# Mutations in a nanobody designed against a hemerythrin-like metal-binding protein

Target, a hemerythrin-like metal-binding protein (possibly one domain of it): MALMVWNDKFSVGVKELDDHHKKLVALVNELHDAMKVGKTKEIMDDIIARLTDYTKFHFLAEEKYMVKYSYPQYTQHKLEHDKFTEKVLQFQKDLKDGKFAISMEIMTFLKDWLINHISGSDKKYGPFFNEHGLK

Starting nanobody (VHH): QVQLQESGGGLVQAGGSLRLSCAASGRTLSNYIMGWFRQAPGTEREFVAAIFWSSGKTYYADSVKGRFTISIDKAKNTVYLQMNSLKPEDTAVYYCAAQDDRGYEFQFDYWGQGTQVTVSS

Predicted complex (target, then binder):
């Protein structure tokens, strides 16, 4: 059973960004599945690197629109993004350095963060972006 | 539990400068996010600036960019807000705030008592 299941209630009303969120969910599920079956460190390193890279790509896409349209809560949203990015980069570094293995505690953190961010902070920008013609 | 105590507020003429301090006690601040907020009478509290304690990365509200600087002194467990080119609209009670590393929303859990800054024209 997948750790995260996409639900249309997670939609933020912008197709491009919904597609990004679906990809992030898929990457978290891929990491979880690999952890469950005990995939090699090399495979785990690859998956978390791809998750990290896609997270940065996605955050830049959101932030680009926020700057373009002068989203009032841009700085607050960017701070949330940067906090998560720093946390994921630290996970990636520690895993690569052999300091720990991916655990259910870490998987729960990633799941909870994504659900709360998408359903909370990201939901707030939807009506604003739609008002500026981004759908 | 973190306790925060602001100081350095006061009366200053427009165009002047003021430095606020926020001393933290009760816990080391590694991995905390420290912030400054302000509230003028009849308005909602608004974000001013934030700094990641470990990395030193900083964030500013548009209204204060280029005029205010947030900084830290790790040895003194203290956060500063250097406020330059002050304007009458900067008049407010300024609050120091902190979020620990377990938070994943834009929500500060620890707050100081506030210090008044008044900018006269």
């Amino acid at each position: 059973m997948a750790l995260m299941v996409w639900n249309d209630k997670f939609s933020v009303g912008v197709k491009e960004l919904d597609d990004h969120h679906k990809k992030l969910v898929a990457l978290v599920n891929e990491l979880h599945d690999a952890m469950k079956v005990g995939k090699t460190k090399e495979i785990m390193d690859d998956i978390i690197a791809r998750l990290t890279d896609y997270t940065k790509f996605h955050f830049l896409a959101e932030e680009k629109y926020m700057v373009k349209y002068s989203y009032p809560q841009y700085t607050q949203h960017k701070l949330e993004h940067d906090k998560f990015t720093e946390k994921v980069l630290q996970f990636q570094k520690d895993l690569k350095d052999g300091k720990f293995a991916i655990s259910m505690e870490i998987m729960t953190f990633l799941k909870d963060w994504l659900i709360n961010h998408i359903s909370g902070s990201d939901k707030k920008y939807g009506p604003f972006f739609n008002e500026h013609g981004l759908k | 539990q973190v306790q925060l105590q602001e100081s350095g507020g006061g009366l200053v003429q427009a165009g002047g400068s003021l430095r606020l301090s926020c001393a933290a006690s009760g816990r080391t601040l590694s991995n905390y996010i420290m912030g400054w907020f302000r509230q003028a009478p009849g308005t909602e509290r608004e974000f001013v600036a934030a700094i990641f304690w470990s990395s030193g990365k900083t964030y500013y509200a548009d209204s204060v960019k280029g005029r205010f600087t947030i900084s830290i002194d790790k040895a003194k467990n203290t956060v500063y807000l250097q406020m330059n080119s002050l304007k009458p609209e900067d008049t407010a009670v300024y609050y120091c705030a902190a979020q620990d590393d377990r938070g994943y929303e834009f929500q500060f859990d620890y707050w100081g008592q506030g210090t008044q800054v008044t900018v006269s024209s």

The site is a helical surface where the target's Leu79 and Trp113 lie among charged residues, including Asp82, Lys83 and Glu86. The nanobody meets it with all three CDR loops and some framework. Numbering is sequential along each chain and follows no antibody scheme.

All structures and binding outcomes here are predictions, with no affinity measurements behind them. Each candidate is built on the running best, initially the starting nanobody, and compared with it.

## Glutamate in place of Phe52, leucine in place of Phe106

This pair of mutations, in CDR2 and CDR3 respectively, is predicted to be severely damaging. Phe52 originally rests on the target's Leu79, Asp82, Lys83 and Glu86, and Phe106 on its Gln76, Leu79 and Glu80. The candidate has no reliable pose. Removing both rings while placing a carboxylate near two target acids could explain this, though neither mutation is isolated.

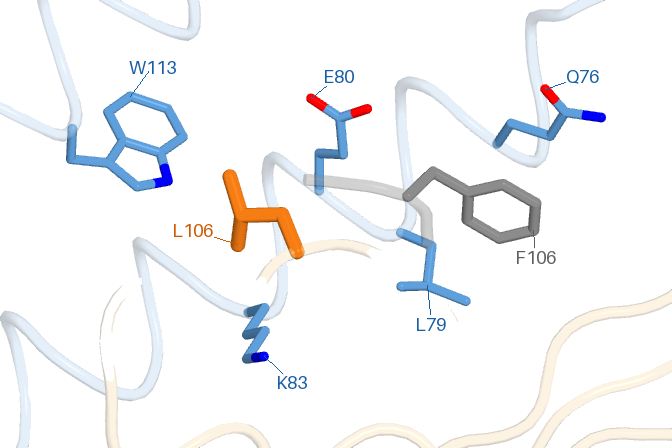
Leucine in place of Phe106, overlaid on the earlier pose near target Gln76, Leu79 and Glu80, with the old side chain gray, the new one orange and target residues blue. Here and below, any dashes link polar atoms that lie close in one sampled model; the text goes by what most predictions agree on, which may be fewer bonds.

## Tryptophan in place of Phe52, arginine in place of Ser55

With these two CDR2 mutations, the candidate ranks higher and becomes the running best. Trp52 still covers the target's Asp82, Lys83 and Glu86, though not Leu79, and Arg55 turns serine's hydrogen bond to Glu86 into a salt bridge. The binder's backbone gains hydrogen bonds to target Thr75 and Lys87, while its Tyr104 leaves target Trp113 and Asn116. A broad ring and a complementary charge plausibly suit this patch, but their contributions cannot be separated.

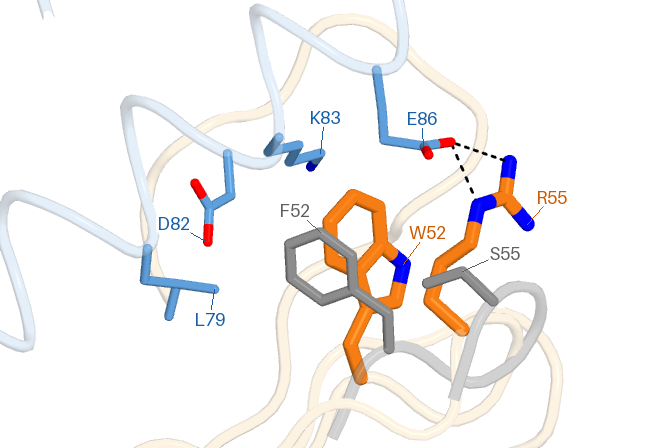
Tryptophan in place of Phe52 and arginine in place of Ser55, with target Leu79, Asp82, Lys83 and Glu86.

## Leucine in place of Arg102, isoleucine in place of Tyr104

Together these CDR3 mutations are computed to be unfavorable. Isoleucine keeps tyrosine's contact with target Phe109, but the backbone hydrogen bonds from binder positions 101 and 102 to target Lys87 disappear, suggesting a displaced loop.

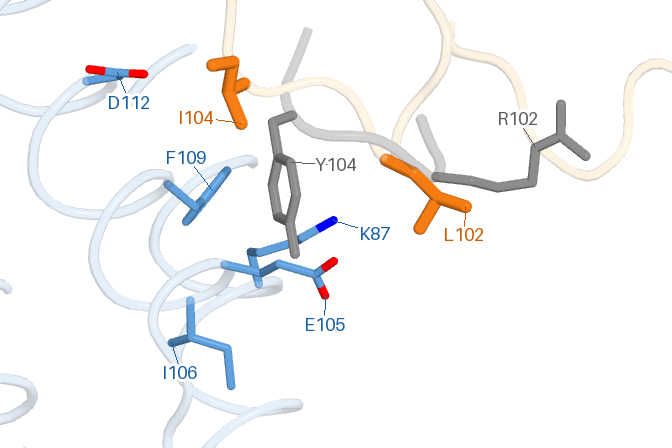
Leucine in place of Arg102 and isoleucine in place of Tyr104, with target Lys87 and Phe109.

## Threonine in place of Ile33

This CDR1 mutation is predicted to be strongly advantageous and is carried forward. Isoleucine lies against the target's Leu79 and Lys83; threonine keeps the leucine contact and hydrogen-bonds to the lysine. In CDR3, Gln99 and Asp100 give up their hydrogen bonds to that lysine, and Asp101 forms a salt bridge with it. The binder's Tyr104 also reaches target Phe91, and its Phe106 reaches target Asp112. With both a methyl and a hydroxyl, threonine appears well matched to a boundary between nonpolar and charged surface.

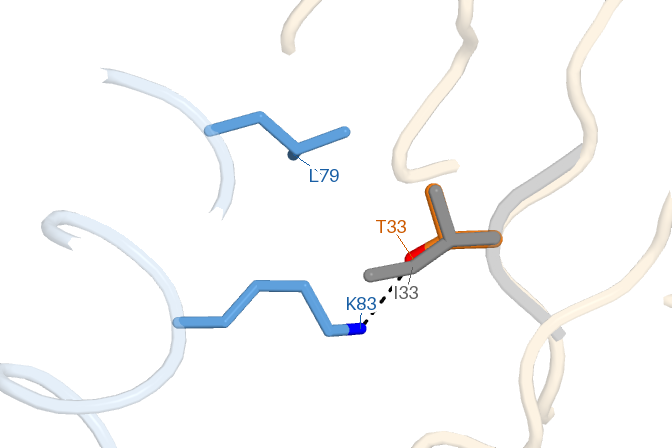
Threonine in place of Ile33, with target Leu79 and Lys83.

## Serine in place of Tyr59

The candidate carrying this CDR2 mutation ranks far lower. Tyrosine lies across the target's Thr75 and Leu79 and hydrogen-bonds to its Asp82. With serine, no dependable pose emerges, probably because so short a side chain can neither cover that surface nor reach the acid.

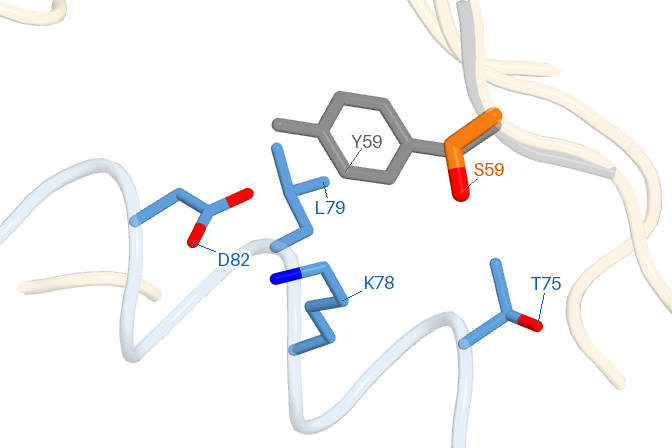
Serine in place of Tyr59, overlaid on the earlier pose with target Thr75, Lys78, Leu79 and Asp82.

## Tyrosine in place of Phe106

This CDR3 mutation is predicted to be tolerated, with essentially no change, so phenylalanine stays. Either ring sits against the target's Phe109, Asp112, Trp113 and Asn116. Tyrosine adds a hydrogen bond to Asn116, while the binder's framework Phe47 loses contact with target Thr75. The extra bond brings no evident net benefit.

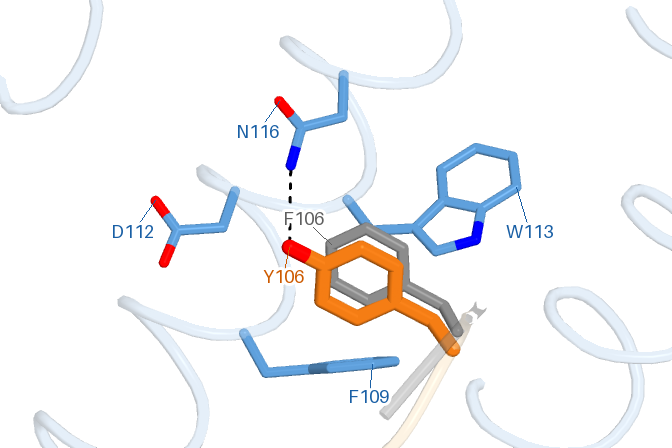
Tyrosine in place of Phe106, with target Phe109, Asp112, Trp113 and Asn116.

## Tryptophan in place of Tyr104

Enlarging this CDR3 ring is computed to be highly unfavorable. Tyrosine touches the target's Phe91, Glu105 and Phe109, whereas tryptophan keeps only Phe109. The binder's Phe106 shifts from target Asp112 and Asn116 toward Lys83 and Phe84, and its Asp101 loses the backbone bond to target Lys87. The indole seems to fit poorly, unsettling the loop.

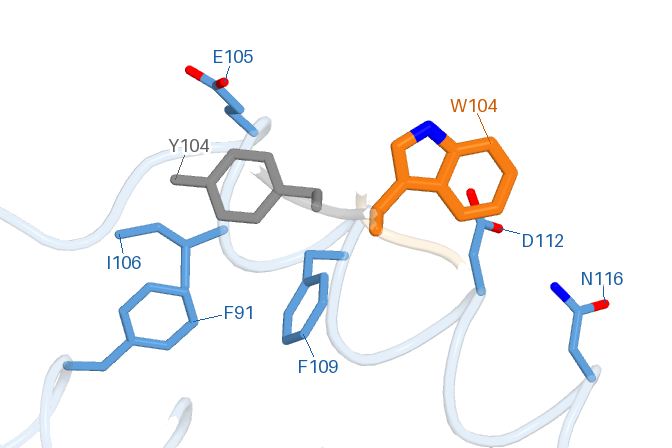
Tryptophan in place of Tyr104, with target Phe91, Glu105 and Phe109.

## Asparagine in place of Arg55

This CDR2 mutation leaves the candidate ranking far lower. The salt bridge to target Glu86 is gone, and asparagine finds no lasting partner. Arginine's reach and positive charge both probably matter here.

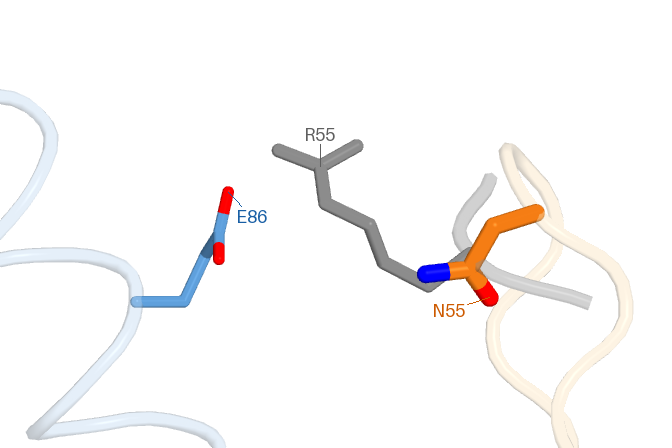
Asparagine in place of Arg55, with target Glu86.

## Phenylalanine in place of Ala50, glutamate in place of Asp101

Severe damage is predicted for this combination, which yields no trustworthy pose. Ala50 in CDR2 only grazes target Leu79, while Asp101 in CDR3 pairs with target Lys83 and bonds through its backbone to Lys87. A bulky ring may crowd the interface, or the longer acid may misplace its charge.

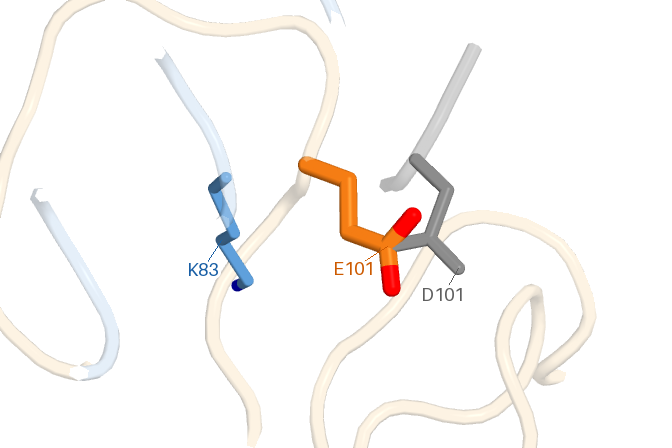
Glutamate in place of Asp101, with target Lys83.

## Glycine in place of Asp101

This CDR3 mutation is computed to be very unfavorable, and the model cannot place the nanobody with confidence. Glycine removes the carboxylate that pairs with target Lys83, and its flexibility may also loosen the backbone that holds Lys87.

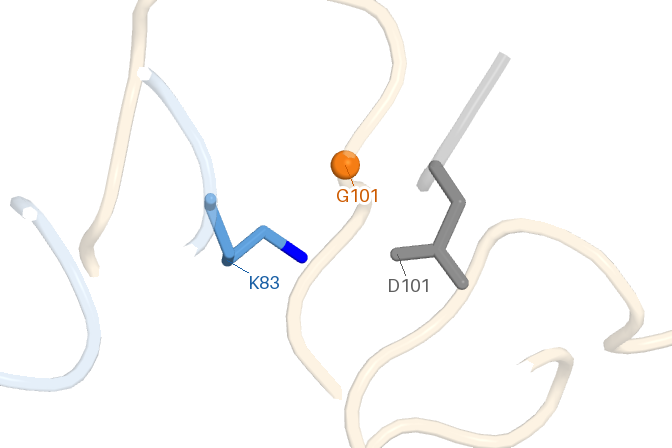
Glycine in place of Asp101, with target Lys83.

## Phenylalanine in place of Tyr59, glutamate in place of Asp101

Although both mutations are conservative, the candidate ranks far lower. Phe59 covers the target's Thr75, Lys78 and Leu79 but cannot hydrogen-bond to Asp82, which pairs with the binder's Lys57 instead. Glu101 merely brushes target Lys83 and Lys87, so keeping the charge does not preserve the salt bridge. Either loss could account for the result.

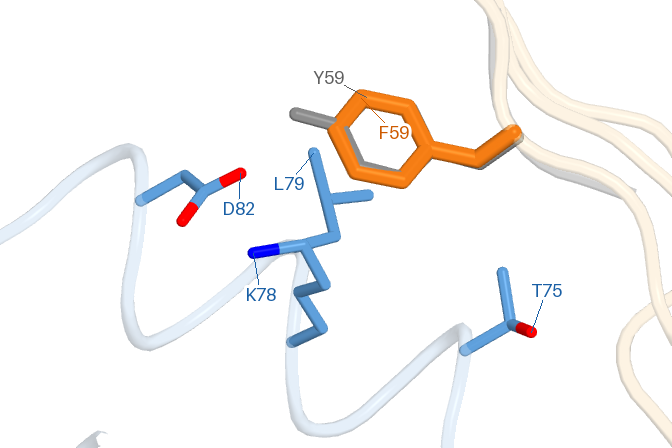
Phenylalanine in place of Tyr59, with target Thr75, Lys78, Leu79 and Asp82.

## Aspartate in place of Gln99

This CDR3 mutation is predicted to be strongly damaging. Glutamine scarcely meets target Lys83, and aspartate forms a salt bridge with it. However, the binder's Phe106 leaves target Asp112 and Asn116, and its Phe108 leaves target Leu79. Another acid at an already paired lysine apparently costs more in packing than it returns.

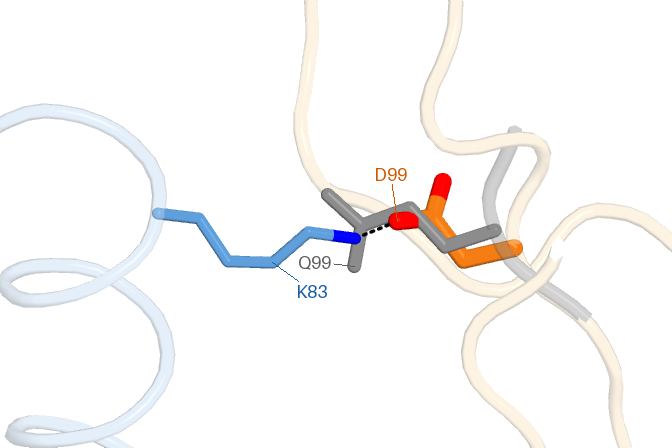
Aspartate in place of Gln99, with target Lys83.

## Asparagine in place of Asp101, alanine in place of Tyr104

These CDR3 mutations are computed to be very unfavorable as a pair. Asparagine reduces the salt bridge with target Lys83 to a hydrogen bond, and binder positions 101 and 103 release target Lys87. Ala104 moves off target Phe91 and Glu105 toward Asp112, Trp113 and Asn116, while the binder's Phe106 loses target Phe109 and Asp112. The new contacts apparently do not compensate for the rearrangement.

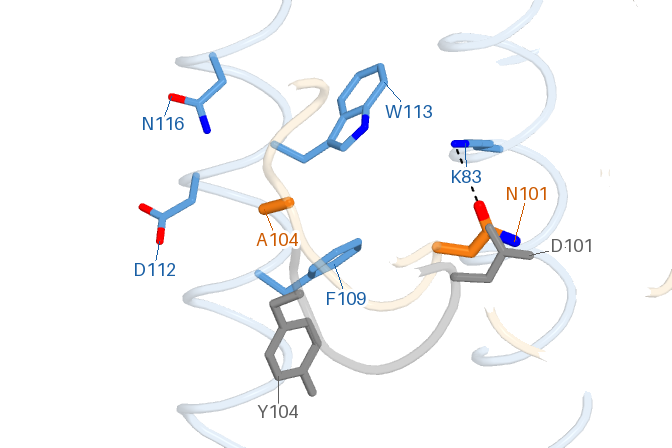
Asparagine in place of Asp101 and alanine in place of Tyr104, with the old binder overlaid on the new pose beside target Lys83, Phe109 and Trp113.

## Methionine in place of Phe108

With this CDR3 mutation, the candidate ranks far lower. Phenylalanine rests on target Leu79, but methionine makes no stable contact, and the binder's Phe106 loses target Asp112. A flexible chain seems a poor substitute for the rigid ring, even though both are hydrophobic.

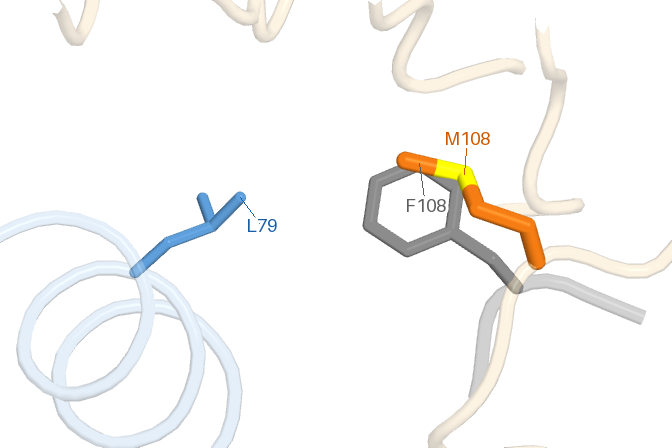
Methionine in place of Phe108, with target Leu79.

## Asparagine in place of Tyr59, glycine in place of Phe106

The combination is predicted to be severely damaging and gives no reliable pose. It removes the CDR2 ring over target Thr75 and Leu79 and the CDR3 ring against target Phe109 and Trp113. Lost packing is a likely cause, though the share of each is unknown.

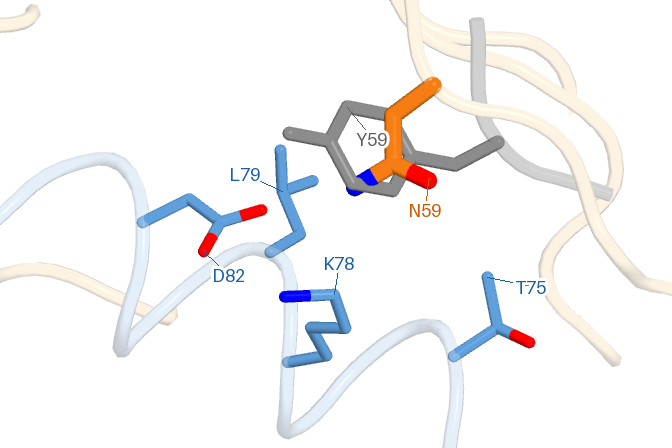
Asparagine in place of Tyr59, with target Thr75, Lys78, Leu79 and Asp82.

## Methionine in place of Tyr59

This CDR2 mutation is computed to be highly unfavorable, leaving the pose uncertain. Methionine offers nonpolar bulk but neither a flat face for target Thr75 and Leu79 nor a hydroxyl for Asp82. Of the replacements tried here, only phenylalanine retains a pose, which suggests that the ring helps seat the nanobody.

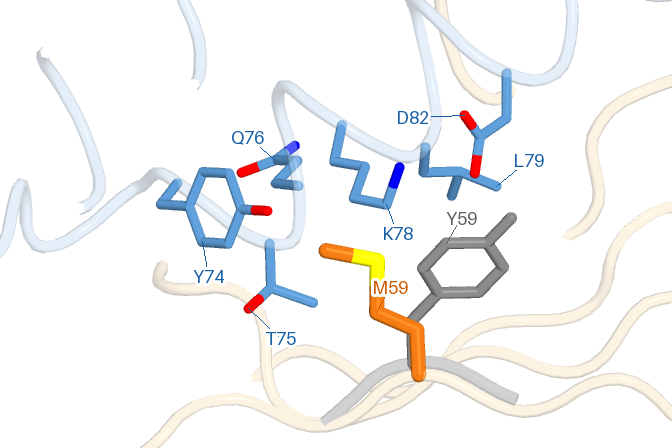
Methionine in place of Tyr59, overlaid on the earlier pose with target Thr75, Leu79 and Asp82.

## Tyrosine in place of Phe108

Adding a hydroxyl to this CDR3 ring makes the candidate rank far lower. Packing on target Leu79 fades to a glancing contact, the binder's Gly103 loses its backbone bond to target Lys87, and its Tyr104 leaves target Phe91. The hydroxyl may be hard to accommodate beside the leucine.

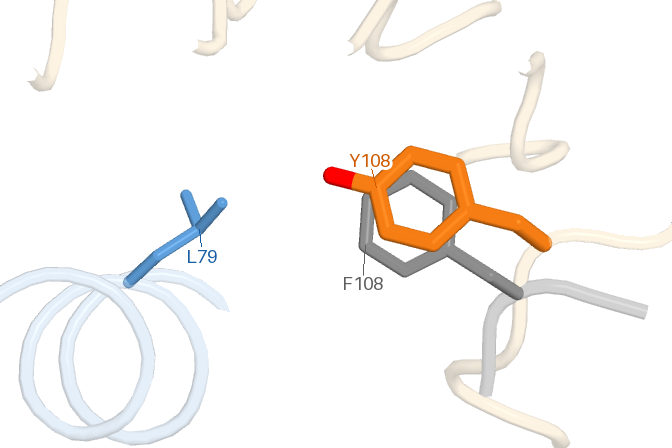
Tyrosine in place of Phe108, with target Leu79.

## Leucine in place of Gly103, valine in place of Tyr104

These adjacent CDR3 mutations are predicted to be strongly damaging. Target Lys87 loses its backbone partners at binder positions 101 and 103. Valine touches target Phe109 and Trp113 but not Phe91 or Glu105, and the binder's Phe106 loses target Phe109 and Asp112. The loop may need glycine's conformational freedom, tyrosine's reach, or both.

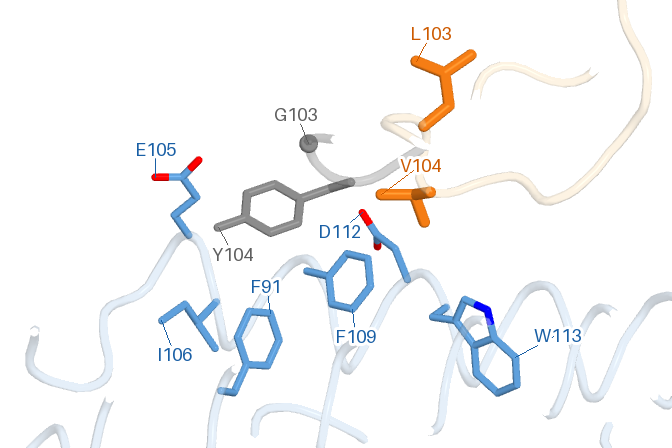
Leucine in place of Gly103 and valine in place of Tyr104, with target Phe91, Glu105, Phe109 and Trp113.

## The overall best design

The best design carries threonine in place of Ile33, tryptophan in place of Phe52 and arginine in place of Ser55. It ranks far higher than the starting nanobody, and its interface is predicted with confidence.

Final sequence: QVQLQESGGGLVQAGGSLRLSCAASGRTLSNYTMGWFRQAPGTEREFVAAIWWSRGKTYYADSVKGRFTISIDKAKNTVYLQMNSLKPEDTAVYYCAAQDDRGYEFQFDYWGQGTQVTVSS

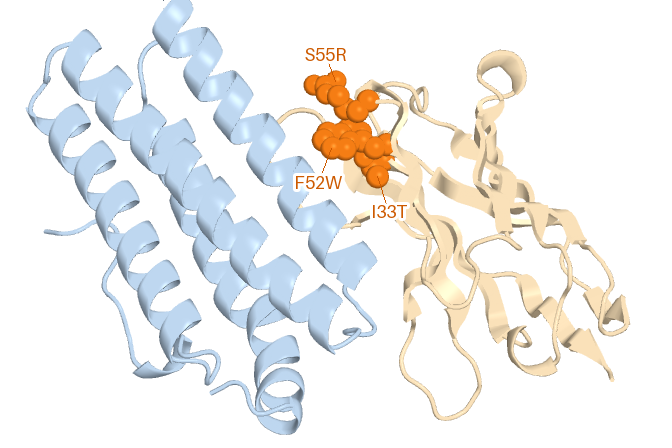
The final complex, with the target pale blue, the binder pale orange and side chains that differ from the start as orange spheres.

## What the predictions favor

Along the target's charged helix, the predictions favor precisely placed partners: Thr33 and Asp101 for target Lys83, Arg55 for target Glu86 with Trp52 packed alongside, and the backbones of Asp101 and Gly103 for target Lys87.

They also favor specific aromatic side chains. Tyr59 covers target Thr75 and Leu79 while bonding to Asp82, Phe108 rests on the same leucine, and Tyr104 spans target Phe91, Glu105 and Phe109. Binder position 106 accepts phenylalanine or tyrosine against target Phe109 and Trp113.

The changes to avoid are replacing these rings with small or flexible side chains, enlarging Tyr104, adding a hydroxyl to Phe108, removing the charge at binder position 55 or 101, and introducing an acid at position 99. A new polar contact is no guarantee of a predicted gain, especially when it displaces CDR3 packing.